Designing an antibody Fv against a DUF2283 protein

The target is a DUF2283 domain-containing protein from an Acidimicrobiia bacterium.

Target sequence: MIFSYDYDADALYIEITDSPVARTRQFDEGTMVDLDESGEVVGIEVLRPARAWPLKVIRASYELPDGDARILDSLWAQDPPRPYPFTRPPAFVS

Starting Fv, with each chain numbered sequentially: VH: EVQLVESGGGLVQPGGSLRLSCAASGFTFSSFYMVWVRQAPGKGLEWVAFITNFGGDTYYADTMKGRFTISRDNSKNTLYLQMNSLRAEDTAVYYCTRSQHFFSNFEVWGQGTLVTVSS VL: DIQMTQSPSSLSASVGDRVTITCSASSSINFLYWYQQKPGKSPKPWIYRRSNLASGVPSRFSGSGSGTDFTLTISSLQPEDFATYYCQHSGYYSLTFGQGTKVEIK

Modelled complex:
Amino acid sequence: MIFSYDYDADALYIEITDSPVARTRQFDEGTMVDLDESGEVVGIEVLRPARAWPLKVIRASYELPDGDARILDSLWAQDPPRPYPFTRPPAFVS
Amino acid sequence: EVQLVESGGGLVQPGGSLRLSCAASGFTFSSFYMVWVRQAPGKGLEWVAFITNFGGDTYYADTMKGRFTISRDNSKNTLYLQMNSLRAEDTAVYYCTRSQHFFSNFEVWGQGTLVTVSS
Amino acid sequence: DIQMTQSPSSLSASVGDRVTITCSASSSINFLYWYQQKPGKSPKPWIYRRSNLASGVPSRFSGSGSGTDFTLTISSLQPEDFATYYCQHSGYYSLTFGQGTKVEIK
Repeated sequence: MIFSYDYDADALYIEITDSPVARTRQFDEGTMVDLDESGEVVGIEVLRPARAWPLKVIRASYELPDGDARILDSLWAQDPPRPYPFTRPPAFVS
Repeated sequence: EVQLVESGGGLVQPGGSLRLSCAASGFTFSSFYMVWVRQAPGKGLEWVAFITNFGGDTYYADTMKGRFTISRDNSKNTLYLQMNSLRAEDTAVYYCTRSQHFFSNFEVWGQGTLVTVSS
Repeated sequence: DIQMTQSPSSLSASVGDRVTITCSASSSINFLYWYQQKPGKSPKPWIYRRSNLASGVPSRFSGSGSGTDFTLTISSLQPEDFATYYCQHSGYYSLTFGQGTKVEIK
């Protein structure tokens, strides 16, 4: 599983597989799931991923690899929440 | 057939304004993010602005920020680019393109509309 | 902003040649896209997410690379492959294109 995060846009892509994308399903404005020809998840795009985005609904709709699902639960779906890693880096002094 | 058709380009003086339109057909417009990309004569491609499918998020290249405004009207299947305070370096063919989401390629491109900024 | 630098800016090659175009990013990136553009035409999607061919792209095209260095390769150049190729990054700070690589007939 590979994370790609654009700090200026506050946009995240969670890549599950490197398969070709056959179709995309939108879960809300800013949450997209890319699917391969078999209907398996290729990746998830989330705009403003600190918000309450529908990870639980996505996990109910699609089976993710167990290791990947655990990592996503540790970042967003746990109670209490764990430290959130997708933030703008501090400005450099120089 | 999926089509994007730009219009509204023309000759304008520096400091002037233009509004570009992009008419979409052959697909569900509200299911796609929309993008403006430009190409100065004999030069490479430069992205301009990006808008989500319902307009909740907009993004601009730094050189256009504060001068250009991207918008869409999903009821008319139309994307817009309002360009203000135009400069000679804004002279380009402006392409409308669609994207499935932010981290995606630009799938379908219009034929472009030429904007010429000259005294 | 992430700078995308393509090399070479132009090249001349014969039909049947193996052609390699490189795209270098000023910082590490995960996603790189390639476009083909012929004179007077709009760009066409060519390769997405590093190595996936867009629909209708011949199998003689391939993409590879990671981190800061990416390549587009044509295993055996055909007459219809003479065009300008652009790389594009969508991520870190902004959307950017490389300056393009023009592939010409020798």

All structures and binding outcomes described here are computed predictions, not laboratory measurements.

Round 1. Heavy-chain glycine 56 changes to leucine, heavy-chain aspartate 57 to asparagine, and light-chain phenylalanine 31 to tryptophan. Initially, the glycine backbone hydrogen-bonds to target Glu29, the aspartate forms a salt bridge with target Arg48, and the phenylalanine rests against target Ser4 and Tyr13. The combination is predicted to impair binding, so the starting design stays. The tryptophan keeps the same partners, but the leucine merely lies against Glu29 and the asparagine offers Arg48 only a hydrogen bond. Weaker polar pairing may be the cost.

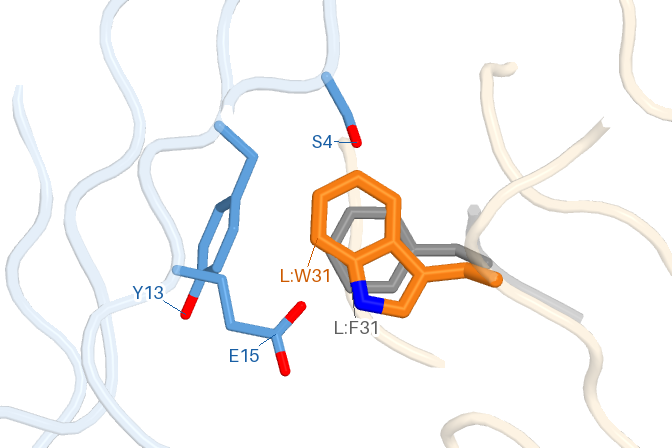
Light-chain phenylalanine 31 to tryptophan, with the old side chain in gray, the new one in orange, and target Ser4, Tyr13 and Glu15 in blue. Each close-up shows one of several predicted models, with close polar atoms joined by dashes; the text counts only contacts that most of the models share.

Round 2. The replacements are heavy-chain glutamine 100 to valine, light-chain asparagine 52 to histidine, and light-chain tyrosine 92 to glutamine. The original glutamine contacts target Thr24, while the asparagine only grazes the target's Asp18–Pro20 loop and the tyrosine brushes target Asp6 and Tyr7. This set is predicted to improve binding and becomes the best design so far. The valine retains the Thr24 contact, the new glutamine touches the target lightly, and the histidine settles against the loop, hydrogen-bonding to the side chain and backbone of Asp18. That closer fit plausibly helps, although no replacement is tested alone.

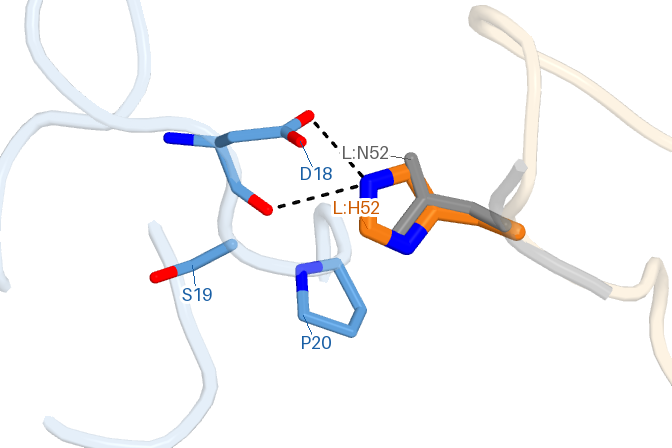
Light-chain asparagine 52 to histidine, beside target Asp18, Ser19 and Pro20.

Round 3. Light-chain leucine 95, a CDR-L3 residue with no lasting target contact, changes to tryptophan. The replacement is predicted to impair binding greatly and is set aside. The tryptophan does not engage the target either, yet heavy-chain Thr52 and Phe54 lose their hydrogen bonds to target Glu29, and heavy-chain Tyr33 leaves target Leu47. The larger ring may shift neighboring loops, with a cost that depends on the surrounding residues.

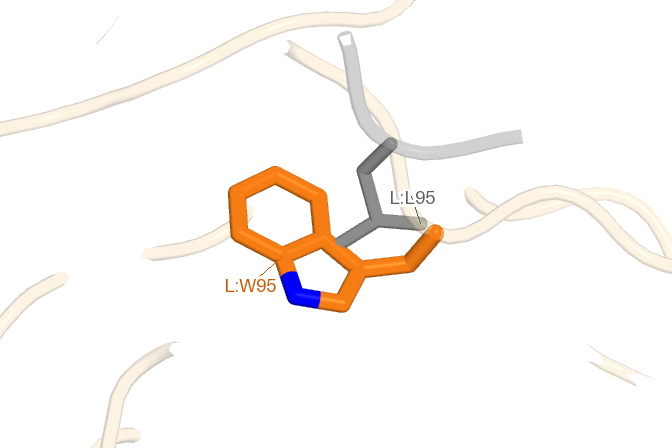
Light-chain leucine 95 to tryptophan, with no target residue near enough to draw.

Round 4. Light-chain leucine 95 to tryptophan returns, joined by heavy-chain phenylalanine 102 to isoleucine and light-chain phenylalanine 31 to leucine. In CDR-H3, Phe102 lies against target Asp6, Ala9 and Ala11 and bonds through its backbone to target Glu45. Light-chain Phe31 touches target Ser4, Tyr13 and Glu15. Together the replacements are predicted to improve binding, and all are carried forward. The isoleucine keeps the backbone bond and now leans on target Glu45 and Leu47, the new leucine retains Ser4 and Tyr13, and heavy-chain Phe103 reaches target Asp6. The tryptophan remains out of contact. The same Glu29 bonds vanish as in round 3, so their loss alone cannot explain that result. Perhaps the smaller side chains let the interface accommodate the tryptophan.

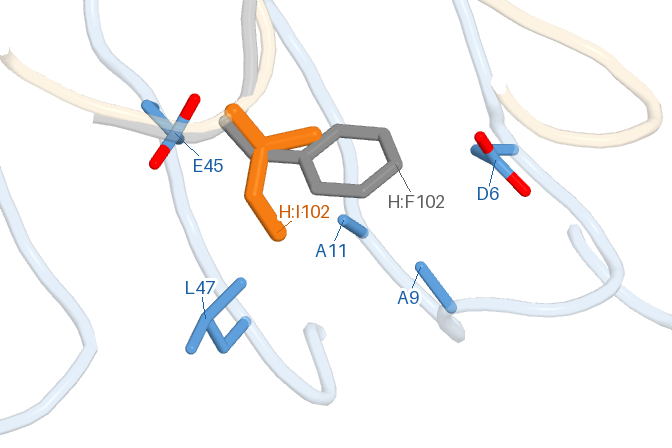
Heavy-chain phenylalanine 102 to isoleucine, among target Asp6, Ala9, Ala11, Glu45 and Leu47.

Round 5. In the light chain, glutamine 92 changes to tyrosine, tyrosine 93 to threonine, and serine 94 to proline. By now the glutamine pairs backbone to backbone with target Tyr5 and Tyr7, the original tyrosine touches Tyr7, and the serine backbone bonds to target Asp6. Predicted binding is about unchanged, and the best design so far stands. The new tyrosine lies against Asp6 and Tyr7 without backbone pairing, and the proline disengages. New hydrogen bonds from the threonine to Asp6 may offset these losses.

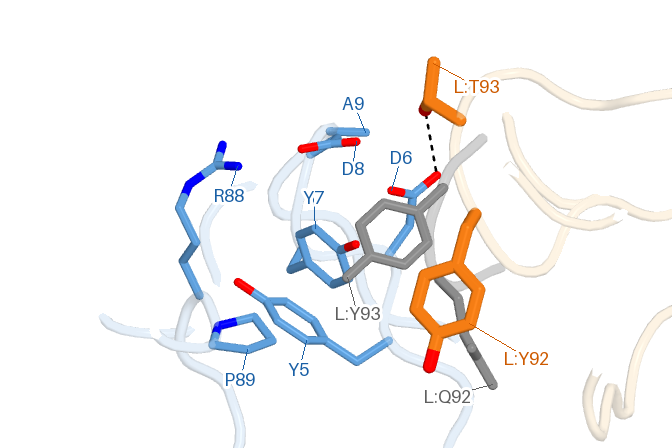
Light-chain glutamine 92 to tyrosine and tyrosine 93 to threonine, near target Tyr5 through Ala9.

Round 6. Light-chain tyrosine 48, a framework residue that touches target Pro20 and hydrogen-bonds to the backbone of target Val21, changes to leucine. This is predicted to improve binding, giving a new best design so far. The leucine has no persistent contact with the target, so the contacts do not explain the gain.

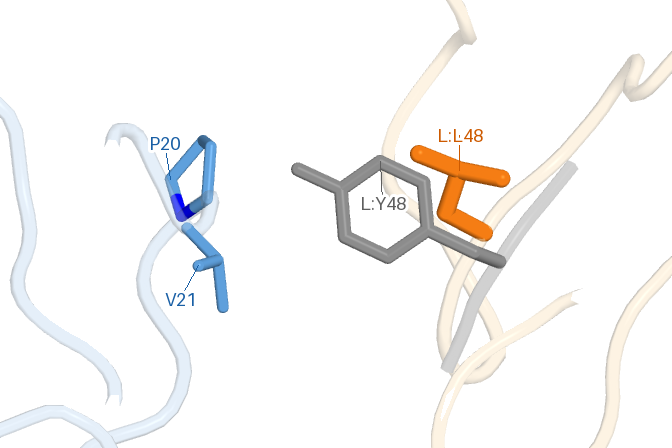
Light-chain tyrosine 48 to leucine, with target Pro20 and Val21.

Round 7. Heavy-chain isoleucine 102 changes to histidine, light-chain histidine 52 to alanine, and light-chain glutamine 92 to asparagine. On the target, the old residues engage Glu45 and Leu47, the Asp18–Pro20 loop, and the backbone of Tyr5 and Tyr7, respectively. The set is predicted to impair binding severely and is dropped. The new histidine adds a hydrogen bond to Glu45, but the alanine reaches only Pro20, and the asparagine backbone bonds to target Asp6 instead. Heavy-chain Phe103 also loses its bond to Glu45, and heavy-chain Asp57 its salt bridge. These scattered losses probably outweigh the additions.

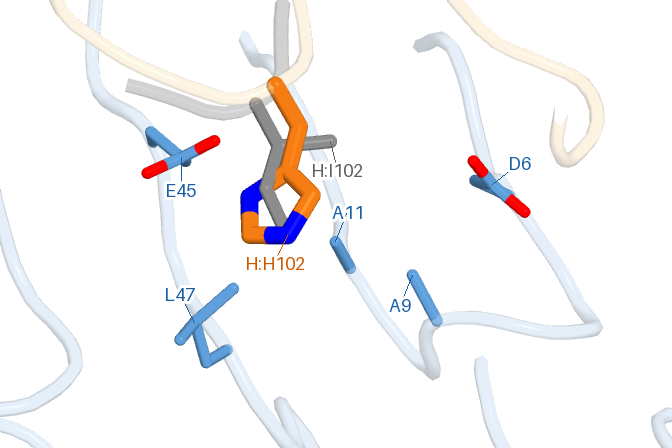
Heavy-chain isoleucine 102 to histidine, among target Asp6, Ala9, Ala11, Glu45 and Leu47.

Round 8. The light-chain replacements are asparagine 30 to arginine, arginine 50 to lysine, and serine 94 to asparagine. Beforehand, Asn30 touches target Ile2 and hydrogen-bonds to target Phe3 and Ser4, Arg50 forms salt bridges with target Glu15 and Asp18, and Ser94 bonds to target Asp6. Predicted to impair binding, the changes are not kept. The new arginine pairs with Glu15 but gives up the asparagine's hydrogen bonds, the lysine holds neither acid, and the new asparagine only skims Asp6. Positive charge alone may be insufficient at light-chain position 50, where arginine's broad guanidinium group can span neighboring carboxylates.

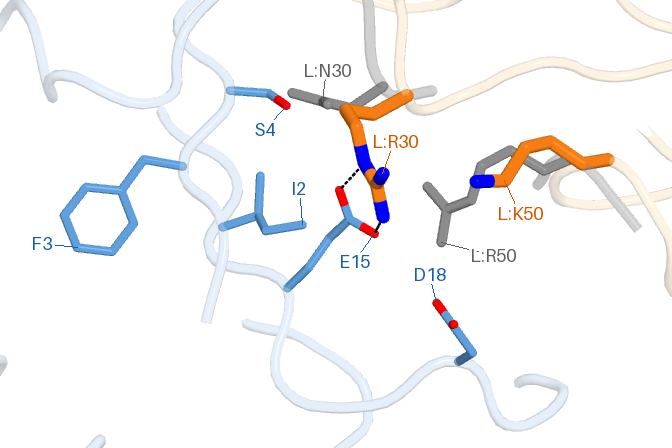
Light-chain asparagine 30 to arginine and arginine 50 to lysine, with target Ile2, Phe3, Ser4, Glu15 and Asp18.

Round 9. This round changes heavy-chain histidine 101 to glutamine, light-chain arginine 49 to serine, and light-chain serine 94 to arginine. The histidine nestles against target Tyr13 and Met32 while hydrogen-bonding to target Asp34 and Glu45. The original arginine pairs with target Glu15 and Asp18, and the original serine bonds to target Asp6. The replacements are predicted to impair binding sharply and are discarded. No reliable arrangement of the complex emerges, so new contacts cannot be described. Removing two well-connected side chains at once is a likely cause.

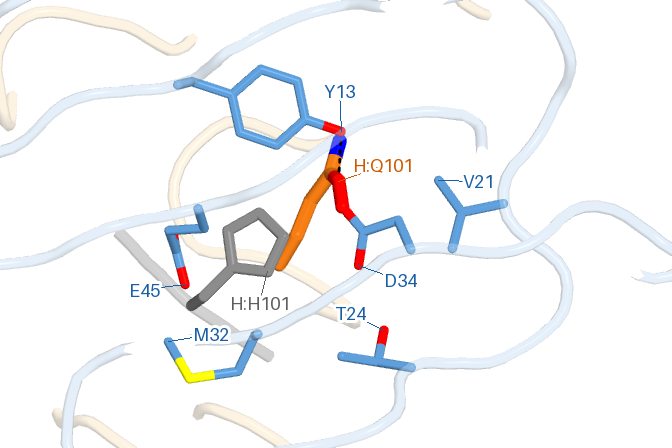
Heavy-chain histidine 101 to glutamine, with target Tyr13, Met32, Asp34 and Glu45.

Round 10. In the light chain, alanine 54 changes to glutamate, glutamine 92 to tyrosine, and serine 94 to proline. The alanine has no regular target partner, the glutamine pairs with the backbone of target Tyr5 and Tyr7, and the serine bonds to target Asp6. This combination is predicted to impair binding, leaving the best design so far in place. Neither glutamate nor proline engages the target, and the tyrosine again trades backbone pairing for surface contact. Unlike round 5, there is no threonine at light-chain position 93 to compensate, though the glutamate or the altered background could also matter.

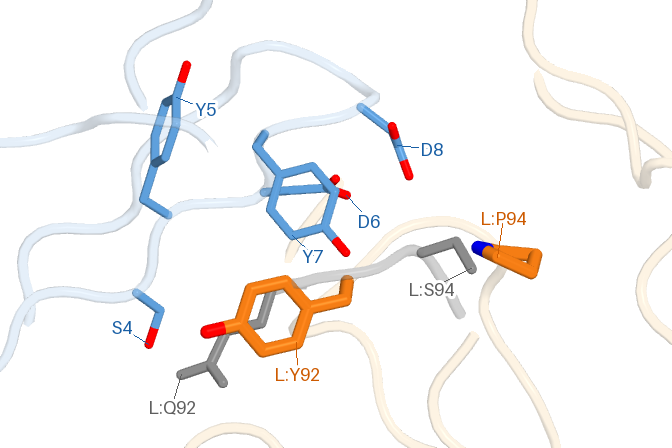
Light-chain glutamine 92 to tyrosine and serine 94 to proline, alongside target Ser4 through Asp8.

Round 11. Heavy-chain asparagine 53 changes to lysine, heavy-chain aspartate 57 to asparagine, and light-chain asparagine 30 to valine. Their polar partners on the target are Gln26, Arg48, and Phe3 with Ser4, respectively. The set is predicted to impair binding greatly and is rejected. The lysine still bonds to Gln26 and also touches target Met32, but the new asparagine lets go of Arg48, and the valine touches only target Ile2. Light-chain Gln92 loses its backbone pairing too. Lost polar links on both chains probably contribute.

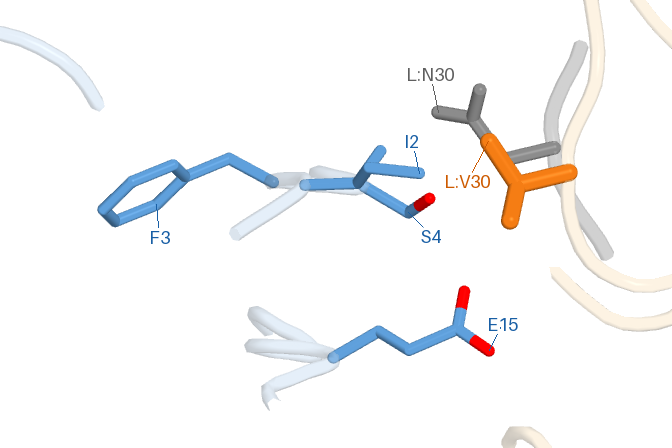
Light-chain asparagine 30 to valine, near target Ile2, Phe3, Ser4 and Glu15.

Round 12. The replacements are heavy-chain phenylalanine 54 to leucine, heavy-chain tyrosine 59 to arginine, and light-chain glycine 91 to leucine. The tyrosine rests on target Ala9, while the phenylalanine just brushes target Glu29 and the glycine grazes target Tyr5 and Asp6. They are predicted to impair binding severely, and none is retained. Light-chain Leu91 touches Asp6, but both new heavy-chain residues are disengaged, and the heavy chain's links to target Gln26 and Arg48 disappear. Added positive charge may unsettle CDR-H2, or bulk in place of glycine may shift the fit.

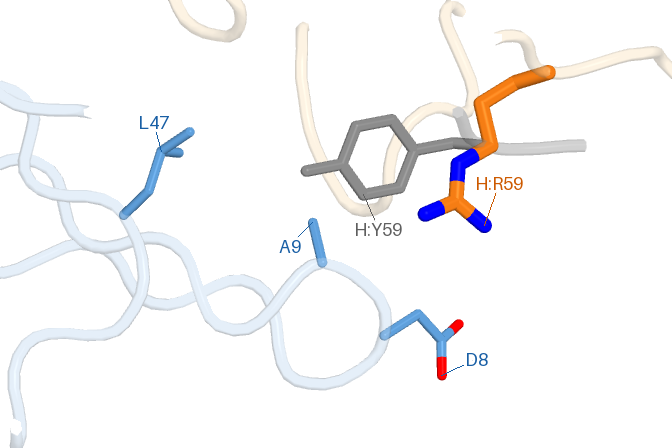
Heavy-chain tyrosine 59 to arginine, with target Asp8, Ala9 and Leu47.

Round 13. Light-chain arginine 49, in CDR-L2, changes to asparagine. The arginine forms salt bridges with target Glu15 and Asp18 and hydrogen-bonds to the backbone of target Thr17 and Ser19. The replacement is predicted to impair binding, so arginine stays. Asparagine manages only a hydrogen bond to Glu15, and light-chain Gln92 loses its backbone pairing. This isolated change suggests that the acidic patch favors a long, positively charged donor.

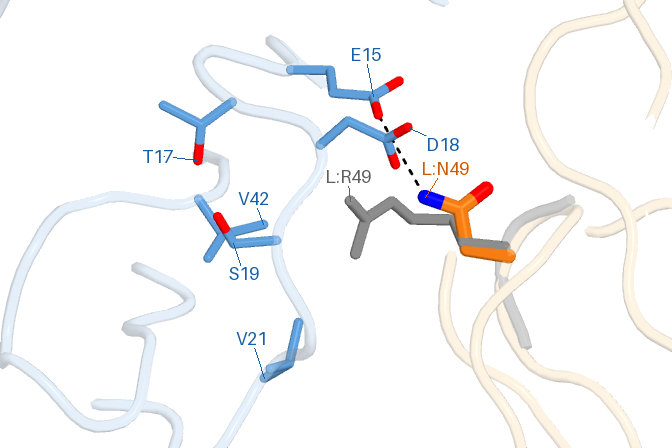
Light-chain arginine 49 to asparagine, beside target Glu15, Thr17, Asp18 and Ser19.

Round 14. Heavy-chain isoleucine 102 changes to proline, light-chain arginine 50 to tryptophan, and light-chain tyrosine 93 to leucine. The isoleucine backbone bonds to target Glu45, the arginine pairs with target Glu15 and Asp18, and the tyrosine touches target Tyr7. These changes are predicted to impair binding drastically and are abandoned. The modelled complex is too uncertain to assign contacts. Proline lacks a backbone amide hydrogen and tryptophan cannot form salt bridges, and either deficit could contribute.

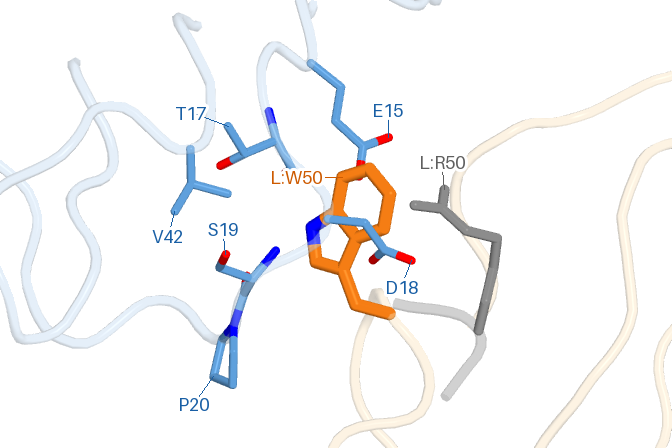
Light-chain arginine 50 to tryptophan, overlaid on the earlier design's pose, with target Glu15 and Thr17 through Pro20.

Round 15. This round changes heavy-chain tyrosine 59 to asparagine, light-chain asparagine 30 to leucine, and light-chain leucine 31 to lysine. On the target, the old residues contact Ala9, Ile2 through Ser4, and Ser4 with Tyr13, respectively. The combination is predicted to impair binding greatly and is not adopted. The new asparagine loses Ala9, the new leucine moves to target Asp6, and the lysine makes only glancing contact. Light-chain Arg49 and His52 also lose their bonds to target Asp18, suggesting that the light chain has slipped along the surface.

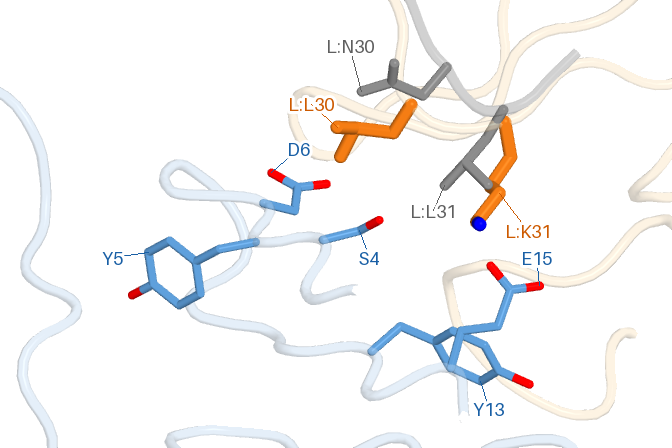
Light-chain asparagine 30 to leucine and leucine 31 to lysine, with the old binder overlaid on the new pose near target Ser4, Asp6, Tyr13 and Glu15.

The best design overall comes from round 6 and is predicted to bind far better than the start. It carries heavy-chain Val100 and Ile102 and light-chain Leu31, Leu48, His52, Gln92 and Trp95.

Final Fv: VH: EVQLVESGGGLVQPGGSLRLSCAASGFTFSSFYMVWVRQAPGKGLEWVAFITNFGGDTYYADTMKGRFTISRDNSKNTLYLQMNSLRAEDTAVYYCTRSVHIFSNFEVWGQGTLVTVSS VL: DIQMTQSPSSLSASVGDRVTITCSASSSINLLYWYQQKPGKSPKPWILRRSHLASGVPSRFSGSGSGTDFTLTISSLQPEDFATYYCQHSGQYSWTFGQGTKVEIK

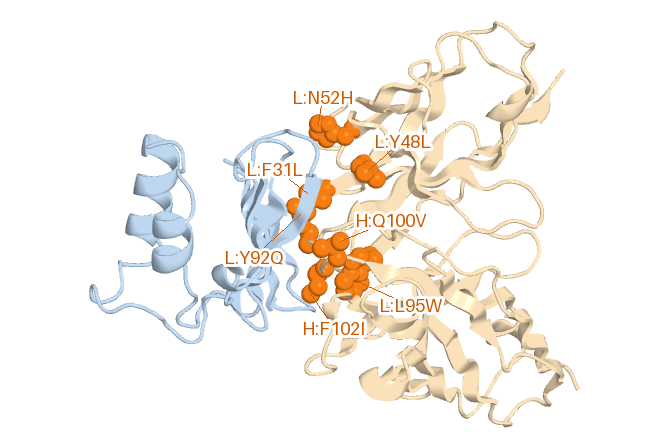
The whole final complex, with the target in pale blue, the binder in pale orange, and side chains that differ from the start as orange spheres.

The predictions favor a binder that lays CDR-H3 across the target's strands. Heavy-chain His101 supplies a polar ring for target Asp34 and Glu45, while hydrophobic heavy-chain Ile102 and Phe103 cover the surface around target Leu47 and Tyr13 and offer backbone hydrogen bonds to Glu45. Nearby, the favored heavy chain has an acid at position 57 for target Arg48, a hydrogen-bonding residue at 53 for target Gln26, and an aromatic ring at 59 for target Ala9.

On the light chain, they favor arginines at 49 and 50 facing target Glu15 and Asp18, histidine at 52 against the adjoining loop, asparagine at 30 bonding to target Phe3 and Ser4, and a backbone at 92 that pairs with target Tyr5 and Tyr7. Leucine is preferred to tyrosine at light-chain position 48.

The predictions discourage removing those charges, making light-chain position 30 hydrophobic, placing proline at heavy-chain position 102, or introducing light-chain Trp95 without its accompanying replacements. Only light-chain positions 48, 49 and 95 are tested alone, so the other preferences are inferences from grouped changes and modelled contacts.